Side-chain replacements in an antibody Fv against probable prefoldin subunit 6

The target was probable prefoldin subunit 6 from Aculeata: MVEEIQKKLQAEIDKFNQVQKDYNKALRTRQILDGQLNENIAVKKELDLLKSEDEVFKLIGPCLIKQYLEEAKQNVTKRMDYISSELKRTEELITTLDKKQDVHRETLEKLQQMFQQAQVKASLAGIKT

The starting Fv, numbered sequentially along each chain, was: VH: EVQLQQSGPELVKPGASVKISCKASGYDFDFATINWVKQSHGKSLEWIGDIDLFEDTISYNQKFKARATLTVDKSSSTAYMELRSLTSEDSAVYYCVKSPPKLTGGSAMDVWGTGTTVTVSS VL: DIVMTQSPASLAVSLGQRATISCRASKSPDDGDDLDVHWYQQKPGQPPKLLIYLTSFLHSGVPVRFSGSGSGTDFTLNIHPVEEEDVATYYCQHSDDSTSTFGSGTKLEIK

All structures and outcomes here came from computational prediction, and none was tested experimentally.

The first mutant was VH F31->S/VH T104->V. Predicted binding was essentially unchanged. VH F31, in CDR-H1, had rested against target K78 and Y82, while VH T104, in CDR-H3, had only grazed target T29, L33, Y82 and E86. The mutant could not be placed reliably on the target, so its contacts offered no explanation. The starting Fv remained the working design.

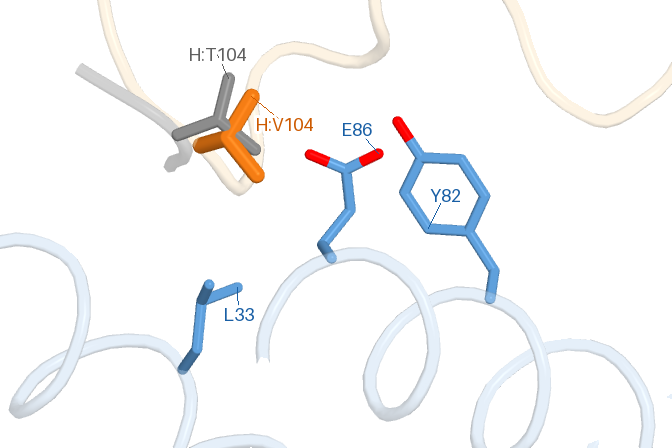
VH T104->V near target L33, Y82 and E86, with the old side chain in gray, the new one in orange and target residues in blue. Throughout, dashed lines are the polar contacts of just the one model drawn; the discussion ignores those that don't recur across predictions.

With VH A32->S/VH F54->W/VH T104->W/VL D33->G, predicted binding was greatly improved. In CDR-H2, VH W54 kept the phenylalanine's contacts with target R79, Y82 and I83, and added a hydrogen bond to target Q36 and a backbone hydrogen bond to target R79. VH W104 lay against target L33, Y82, I83 and E86, which threonine had hardly reached. Neither VH S32 nor VL G33 made a lasting contact. Elsewhere, VL L54 gained a backbone hydrogen bond to target K25, and VH P101 lost its contact with target Y82. The larger rings probably covered more of the nonpolar helical surface, although no single replacement could be credited. All four entered the working design.

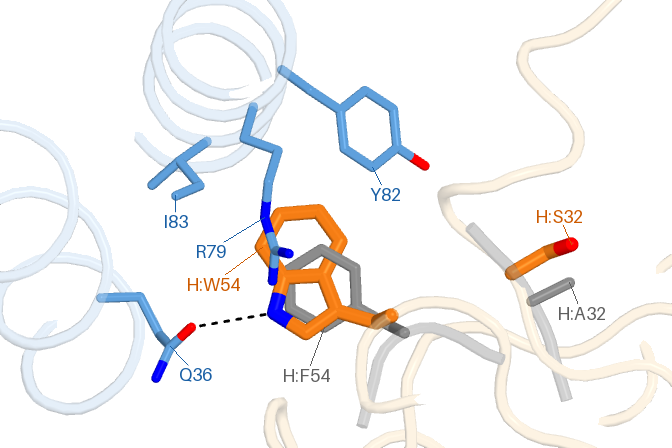
VH F54->W and VH A32->S, with target Q36, R79, Y82 and I83.

Next came VH D28->A/VH F31->S/VL L54->I/VL T55->V, which sharply reduced predicted binding. VH A28 touched target K78 and R79, where the aspartate had by then only brushed target K78. But of the phenylalanine's partners, target K78, R79 and Y82, VH S31 kept only the tyrosine. In CDR-L2, VL I54 lacked the backbone bond to target K25, and VL V55 held no steady contact. The Fv shifted, and VH W54 lost both hydrogen bonds and its contact with target Y82. New contacts, including a hydrogen bond from VH K98 to target Y82, apparently did not compensate. The mutant was set aside.

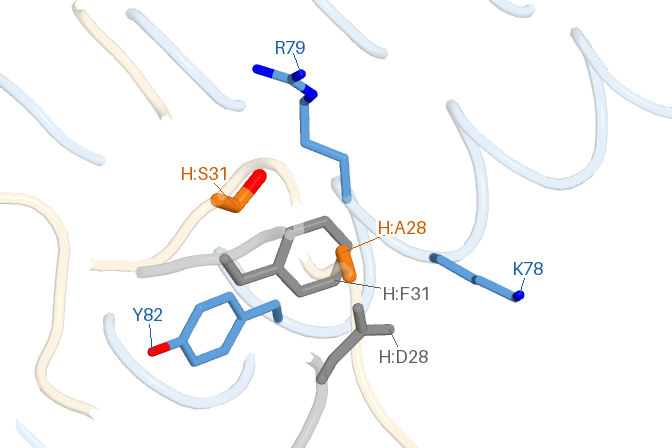
VH F31->S and VH D28->A, with target K78, R79 and Y82.

Predicted binding also fell steeply for VH W54->F/VH I58->L/VH W104->T/VL F57->L. Both tryptophans reverted to their starting residues, and CDR-L2 gave up a ring that had lain against target D22, K25 and L93. VH I58 had had no regular partner. No dependable pose emerged, so the loss of aromatic surface was only a plausible cause. The working design stayed as it was.

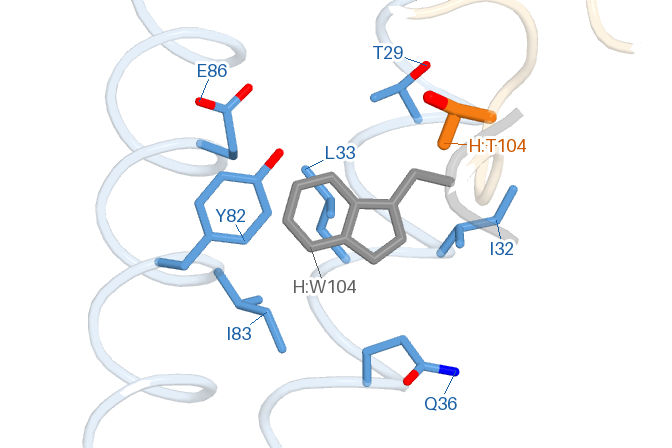
VH W104->T, with target T29, I32, L33, Q36, Y82, I83 and E86.

The combination VH W104->F/VH S107->G/VL L35->I improved predicted binding. VH F104 kept target L33, Y82 and I83, left target E86, and picked up target I32 and Q36. The smaller ring may have fitted better between the two target helices, even though VH W54 lost its hydrogen bond to target Q36. VH 107 and VL 35 had no steady contacts before or after, but could have influenced loop shape. All three replacements were carried forward.

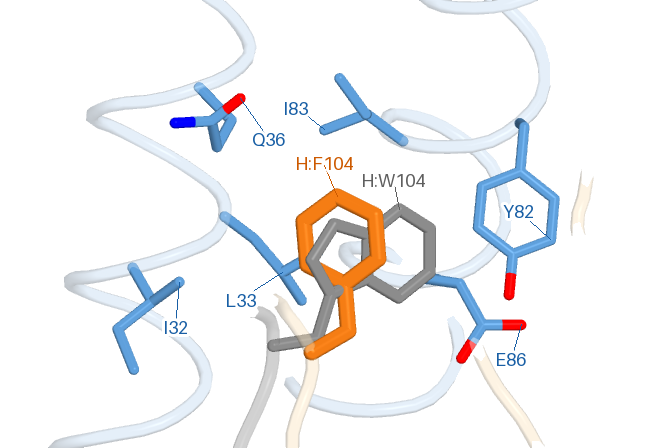
VH W104->F, with target I32, L33, Q36, Y82, I83 and E86.

For VH F31->M/VH T57->N, predicted binding was again improved. VH M31 met the same target K78, R79 and Y82 as the phenylalanine, VH 57 still had no steady partner, and VH P101 regained target Y82. Flexible methionine may suit the nonpolar stems of lysine and arginine, but the contacts changed too little to explain the gain clearly. This became the working design.

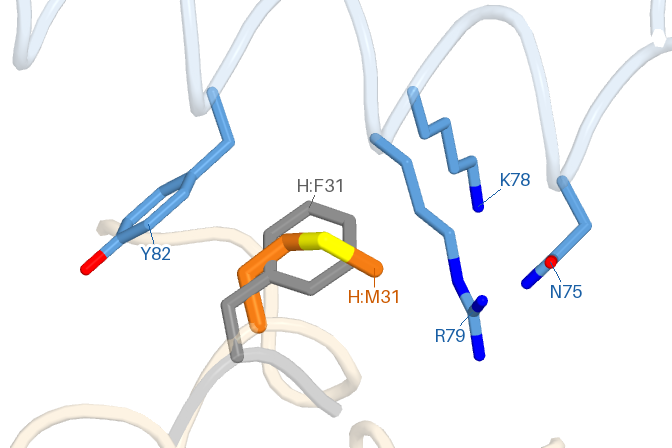
VH F31->M, with target N75, K78, R79 and Y82.

VH F104->Q/VL L54->M/VL T55->S/VL F57->M reduced predicted binding. VH Q104 retained target I32 but lost target L33, Q36, Y82 and I83, as might be expected of a polar amide on a largely nonpolar patch. VL M54 touched target K25 without the backbone bond, VL S55 skimmed that lysine as threonine had, and VL M57 kept target D22 and L93 but no longer reached it. VL S56 also fitted less closely against target Q18. None of the replacements was kept.

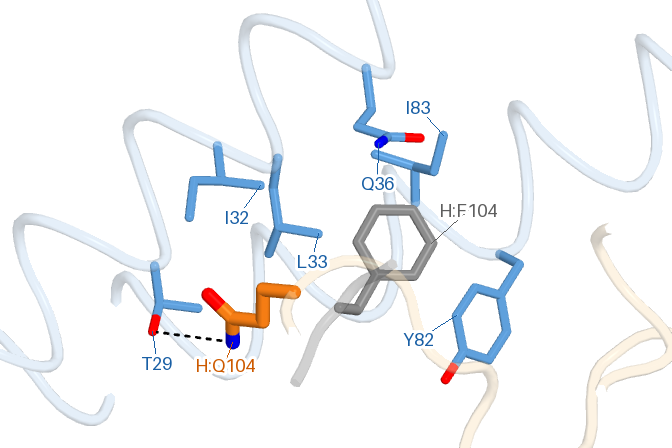
VH F104->Q, with target T29, I32, L33, Q36, Y82 and I83.

The mutant VH W54->F/VH E55->Y/VH N57->T/VL F57->L showed a large reduction in predicted binding. VH F54 preserved the tryptophan's contacts, and VH T57 remained without a partner. Unlike the glutamate, VH Y55 engaged the target, hydrogen bonding to its Q36 and N40 and leaning on its R79. However, VL L57 made only a faint contact with target D22, VH M31 lost target R79, and VH F104 traded target Q36 and I83 for T29. The new hydrogen bonds seemingly did not make up for the looser fit elsewhere, and the mutant was dropped.

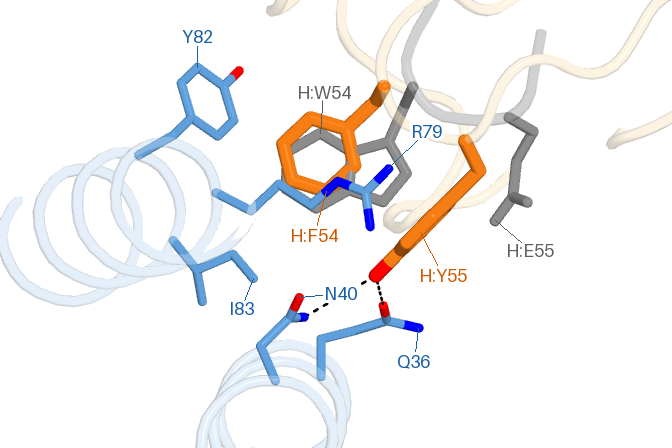
VH W54->F and VH E55->Y, with target Q36, N40, R79, Y82 and I83.

After VH W54->F/VH F104->T/VL F57->L, predicted binding was strongly reduced. VH F54 again kept the tryptophan's partners, but VH T104 merely grazed target L33 and E86, and VL L57 scarcely reached target D22 and L93. VH M31 lost target R79, and VL L54 lost its bond to target K25. A new salt bridge from VH E55 to target R79 appeared a poor exchange for weakened packing in both chains. The working design was retained.

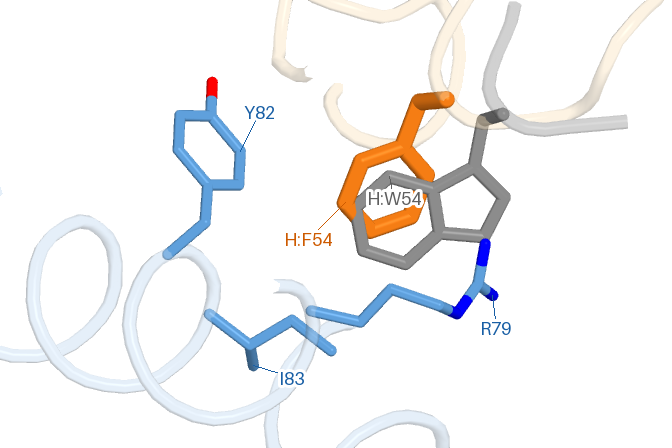
VH W54->F, with target R79, Y82 and I83.

Replacing VH D28->Y/VH P101->V/VL D36->G/VL L54->F left predicted binding reduced. VH Y28 lost even the aspartate's slight contact with target K78, and VH V101 did not hold target Y82 as proline had. In CDR-L1, VL G36 had no carboxylate for the salt bridge to target K25, though VL D34 formed one instead. VL F54 lay against that lysine without the backbone bond. Because the salt bridge was replaced, the other losses may have mattered more. These changes were not adopted.

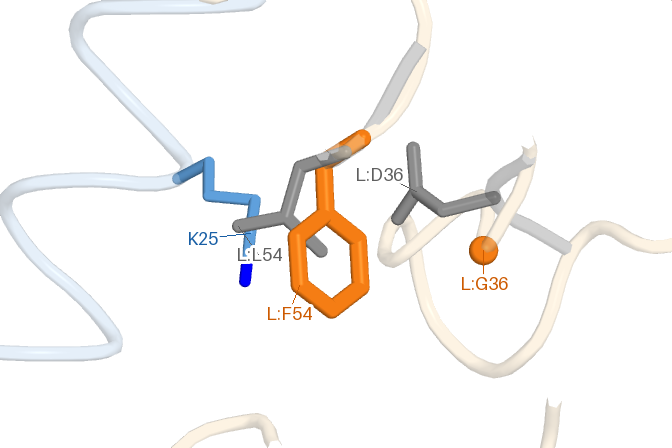
VL L54->F and VL D36->G, with target K25.

The pair VH F104->R/VL L54->V reduced predicted binding as well. Like glutamine, VH R104 kept only target I32, suggesting that length could not substitute for a nonpolar ring. VL V54 lost the backbone bond and hardly met target K25. Although VH L103 gained target Y82, VL S56 loosened against target Q18. The working design did not change.

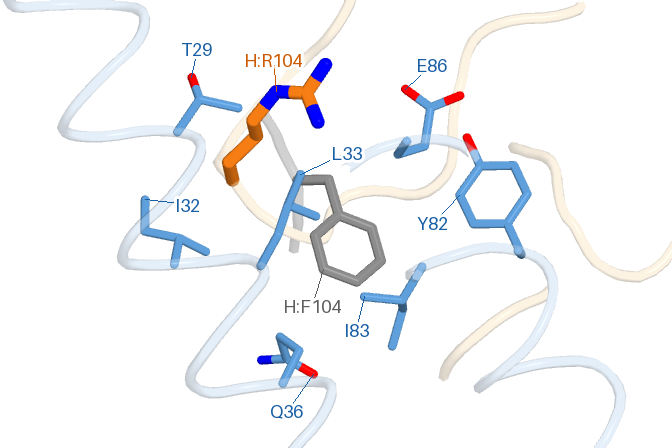
VH F104->R, with target T29, I32, L33, Q36, Y82, I83 and E86.

In VH D56->P/VH P101->I/VL S56->G/VL F57->L, predicted binding was reduced. VH P56 could not make the aspartate's salt bridge to target K58, and VL G56 lacked the serine's hydrogen bonds to target Q18 and D22. Nonpolar contacts fared better: VH I101 kept target Y82, and VL L57 kept target D22 and L93 while exchanging target K25 for L97. The lost polar pairings were a likely cost, despite new backbone bonds from framework VL G70 to target Q18 and K21. The mutant was discarded.

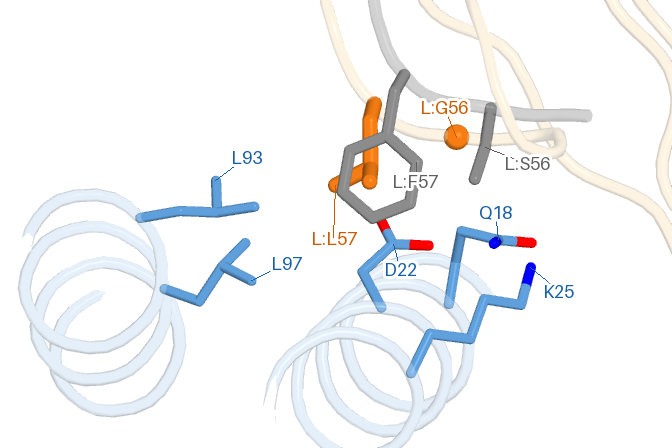
VL F57->L and VL S56->G, with target Q18, D22, K25, L93 and L97.

A large drop in predicted binding followed VH M31->F/VH W54->F/VH G107->T/VL F57->K. The Fv took a different pose, with VH F31 against target R79, Y82 and I83, formerly the partners of VH W54, and VH F54 displaced to target Q36. VH T107 still had no steady contact, and VL K57 lost all of the ring's. Its positive charge may have been unwelcome beside target K25, but the rearrangement obscured individual effects. Nothing was carried forward.

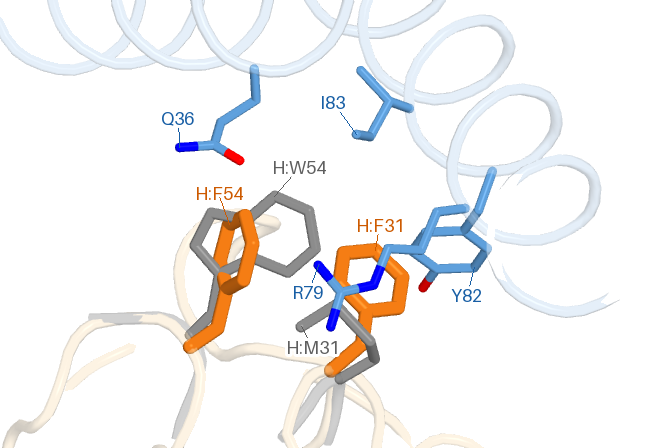
VH M31->F and VH W54->F, with target Q36, R79, Y82 and I83 and the old binder laid onto the new pose.

VH P101->R/VL S56->P greatly reduced predicted binding. VH P101 had rested on target Y82, and VL S56 had hydrogen bonded to target Q18 and D22. The mutant's placement was too uncertain to read new contacts. Proline has neither a hydroxyl nor a backbone NH to donate, and moving prolines into or out of loops can reshape them, so either replacement could have been responsible. The working design stood.

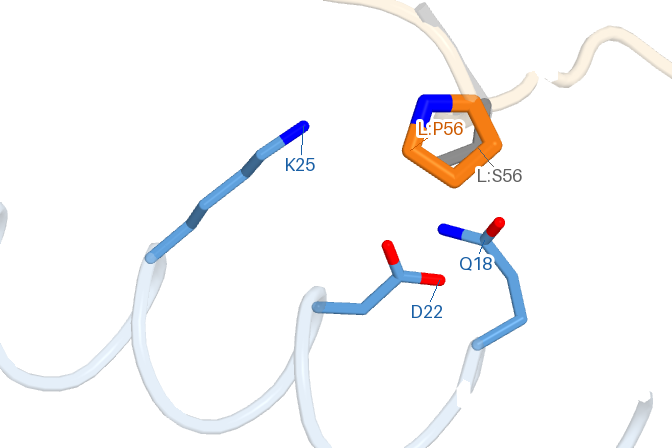
VL S56->P, with target Q18, D22 and K25 and the mutant laid onto the earlier design's pose.

With VH W54->F/VH D56->G/VH P100->G, predicted binding was much reduced. VH F54 held target R79 but lost target Y82 and I83. VH G56 gave up the salt bridge to target K58 and only brushed target I60, while VH G100 lost the proline's light contact with target Y82. VL F57 also left target K25. A smaller ring and two more flexible loops probably loosened the fit, and the replacements were rejected.

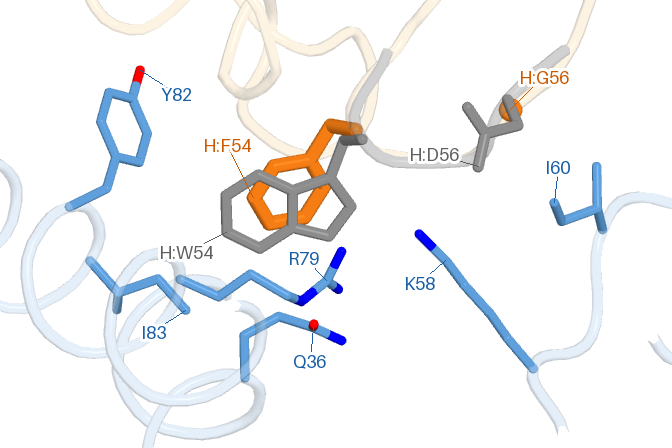
VH W54->F and VH D56->G, with target Q36, K58, I60, R79, Y82 and I83.

The best design was therefore the working design reached with VH F31->M/VH T57->N. It differed from the start by VH F31->M/VH A32->S/VH F54->W/VH T57->N/VH T104->F/VH S107->G/VL D33->G/VL L35->I. Its predicted binding was greatly improved, with moderate confidence in the modelled interface.

Its sequence was: VH: EVQLQQSGPELVKPGASVKISCKASGYDFDMSTINWVKQSHGKSLEWIGDIDLWEDNISYNQKFKARATLTVDKSSSTAYMELRSLTSEDSAVYYCVKSPPKLFGGGAMDVWGTGTTVTVSS VL: DIVMTQSPASLAVSLGQRATISCRASKSPDDGGDIDVHWYQQKPGQPPKLLIYLTSFLHSGVPVRFSGSGSGTDFTLNIHPVEEEDVATYYCQHSDDSTSTFGSGTKLEIK

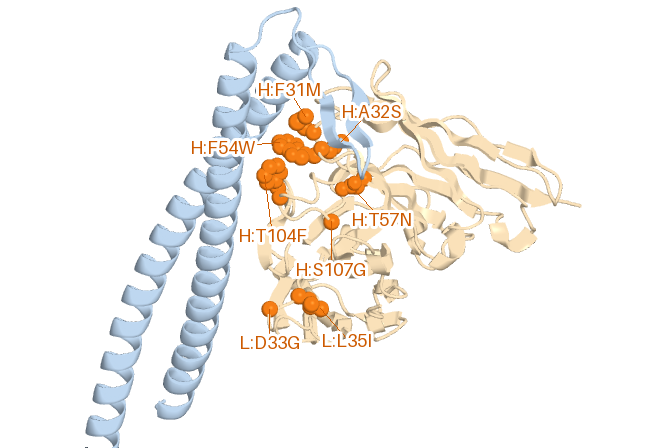
The whole final complex, with the target in pale blue, the binder in pale orange and side chains that differ from the start as orange spheres.

The predictions favored large nonpolar side chains around target Y82: methionine at VH 31 against target K78 and R79, tryptophan at VH 54 against target R79 and I83, and an aromatic ring, preferably phenylalanine, at VH 104 against target I32, L33, Q36 and I83. VH P101 and VH L103 supported this patch. On the VL side, they favored phenylalanine at VL 57 across target D22, K25 and L93, serine at VL 56 for hydrogen bonds to target Q18 and D22, and leucine at VL 54, the only residue tried there that made the backbone bond to target K25. Aspartates at VL 36 and VH 56 paired with target K25 and K58.

The predictions argued against small or polar residues at VH 104, against giving up VH W54 or VL F57, and against stripping the hydroxyl from VL 56 or the charge from VH 56. New hydrogen bonds or salt bridges did not rescue mutants that lost central packing. Since every mutant combined several replacements, each of these preferences remained an inference from recurring patterns.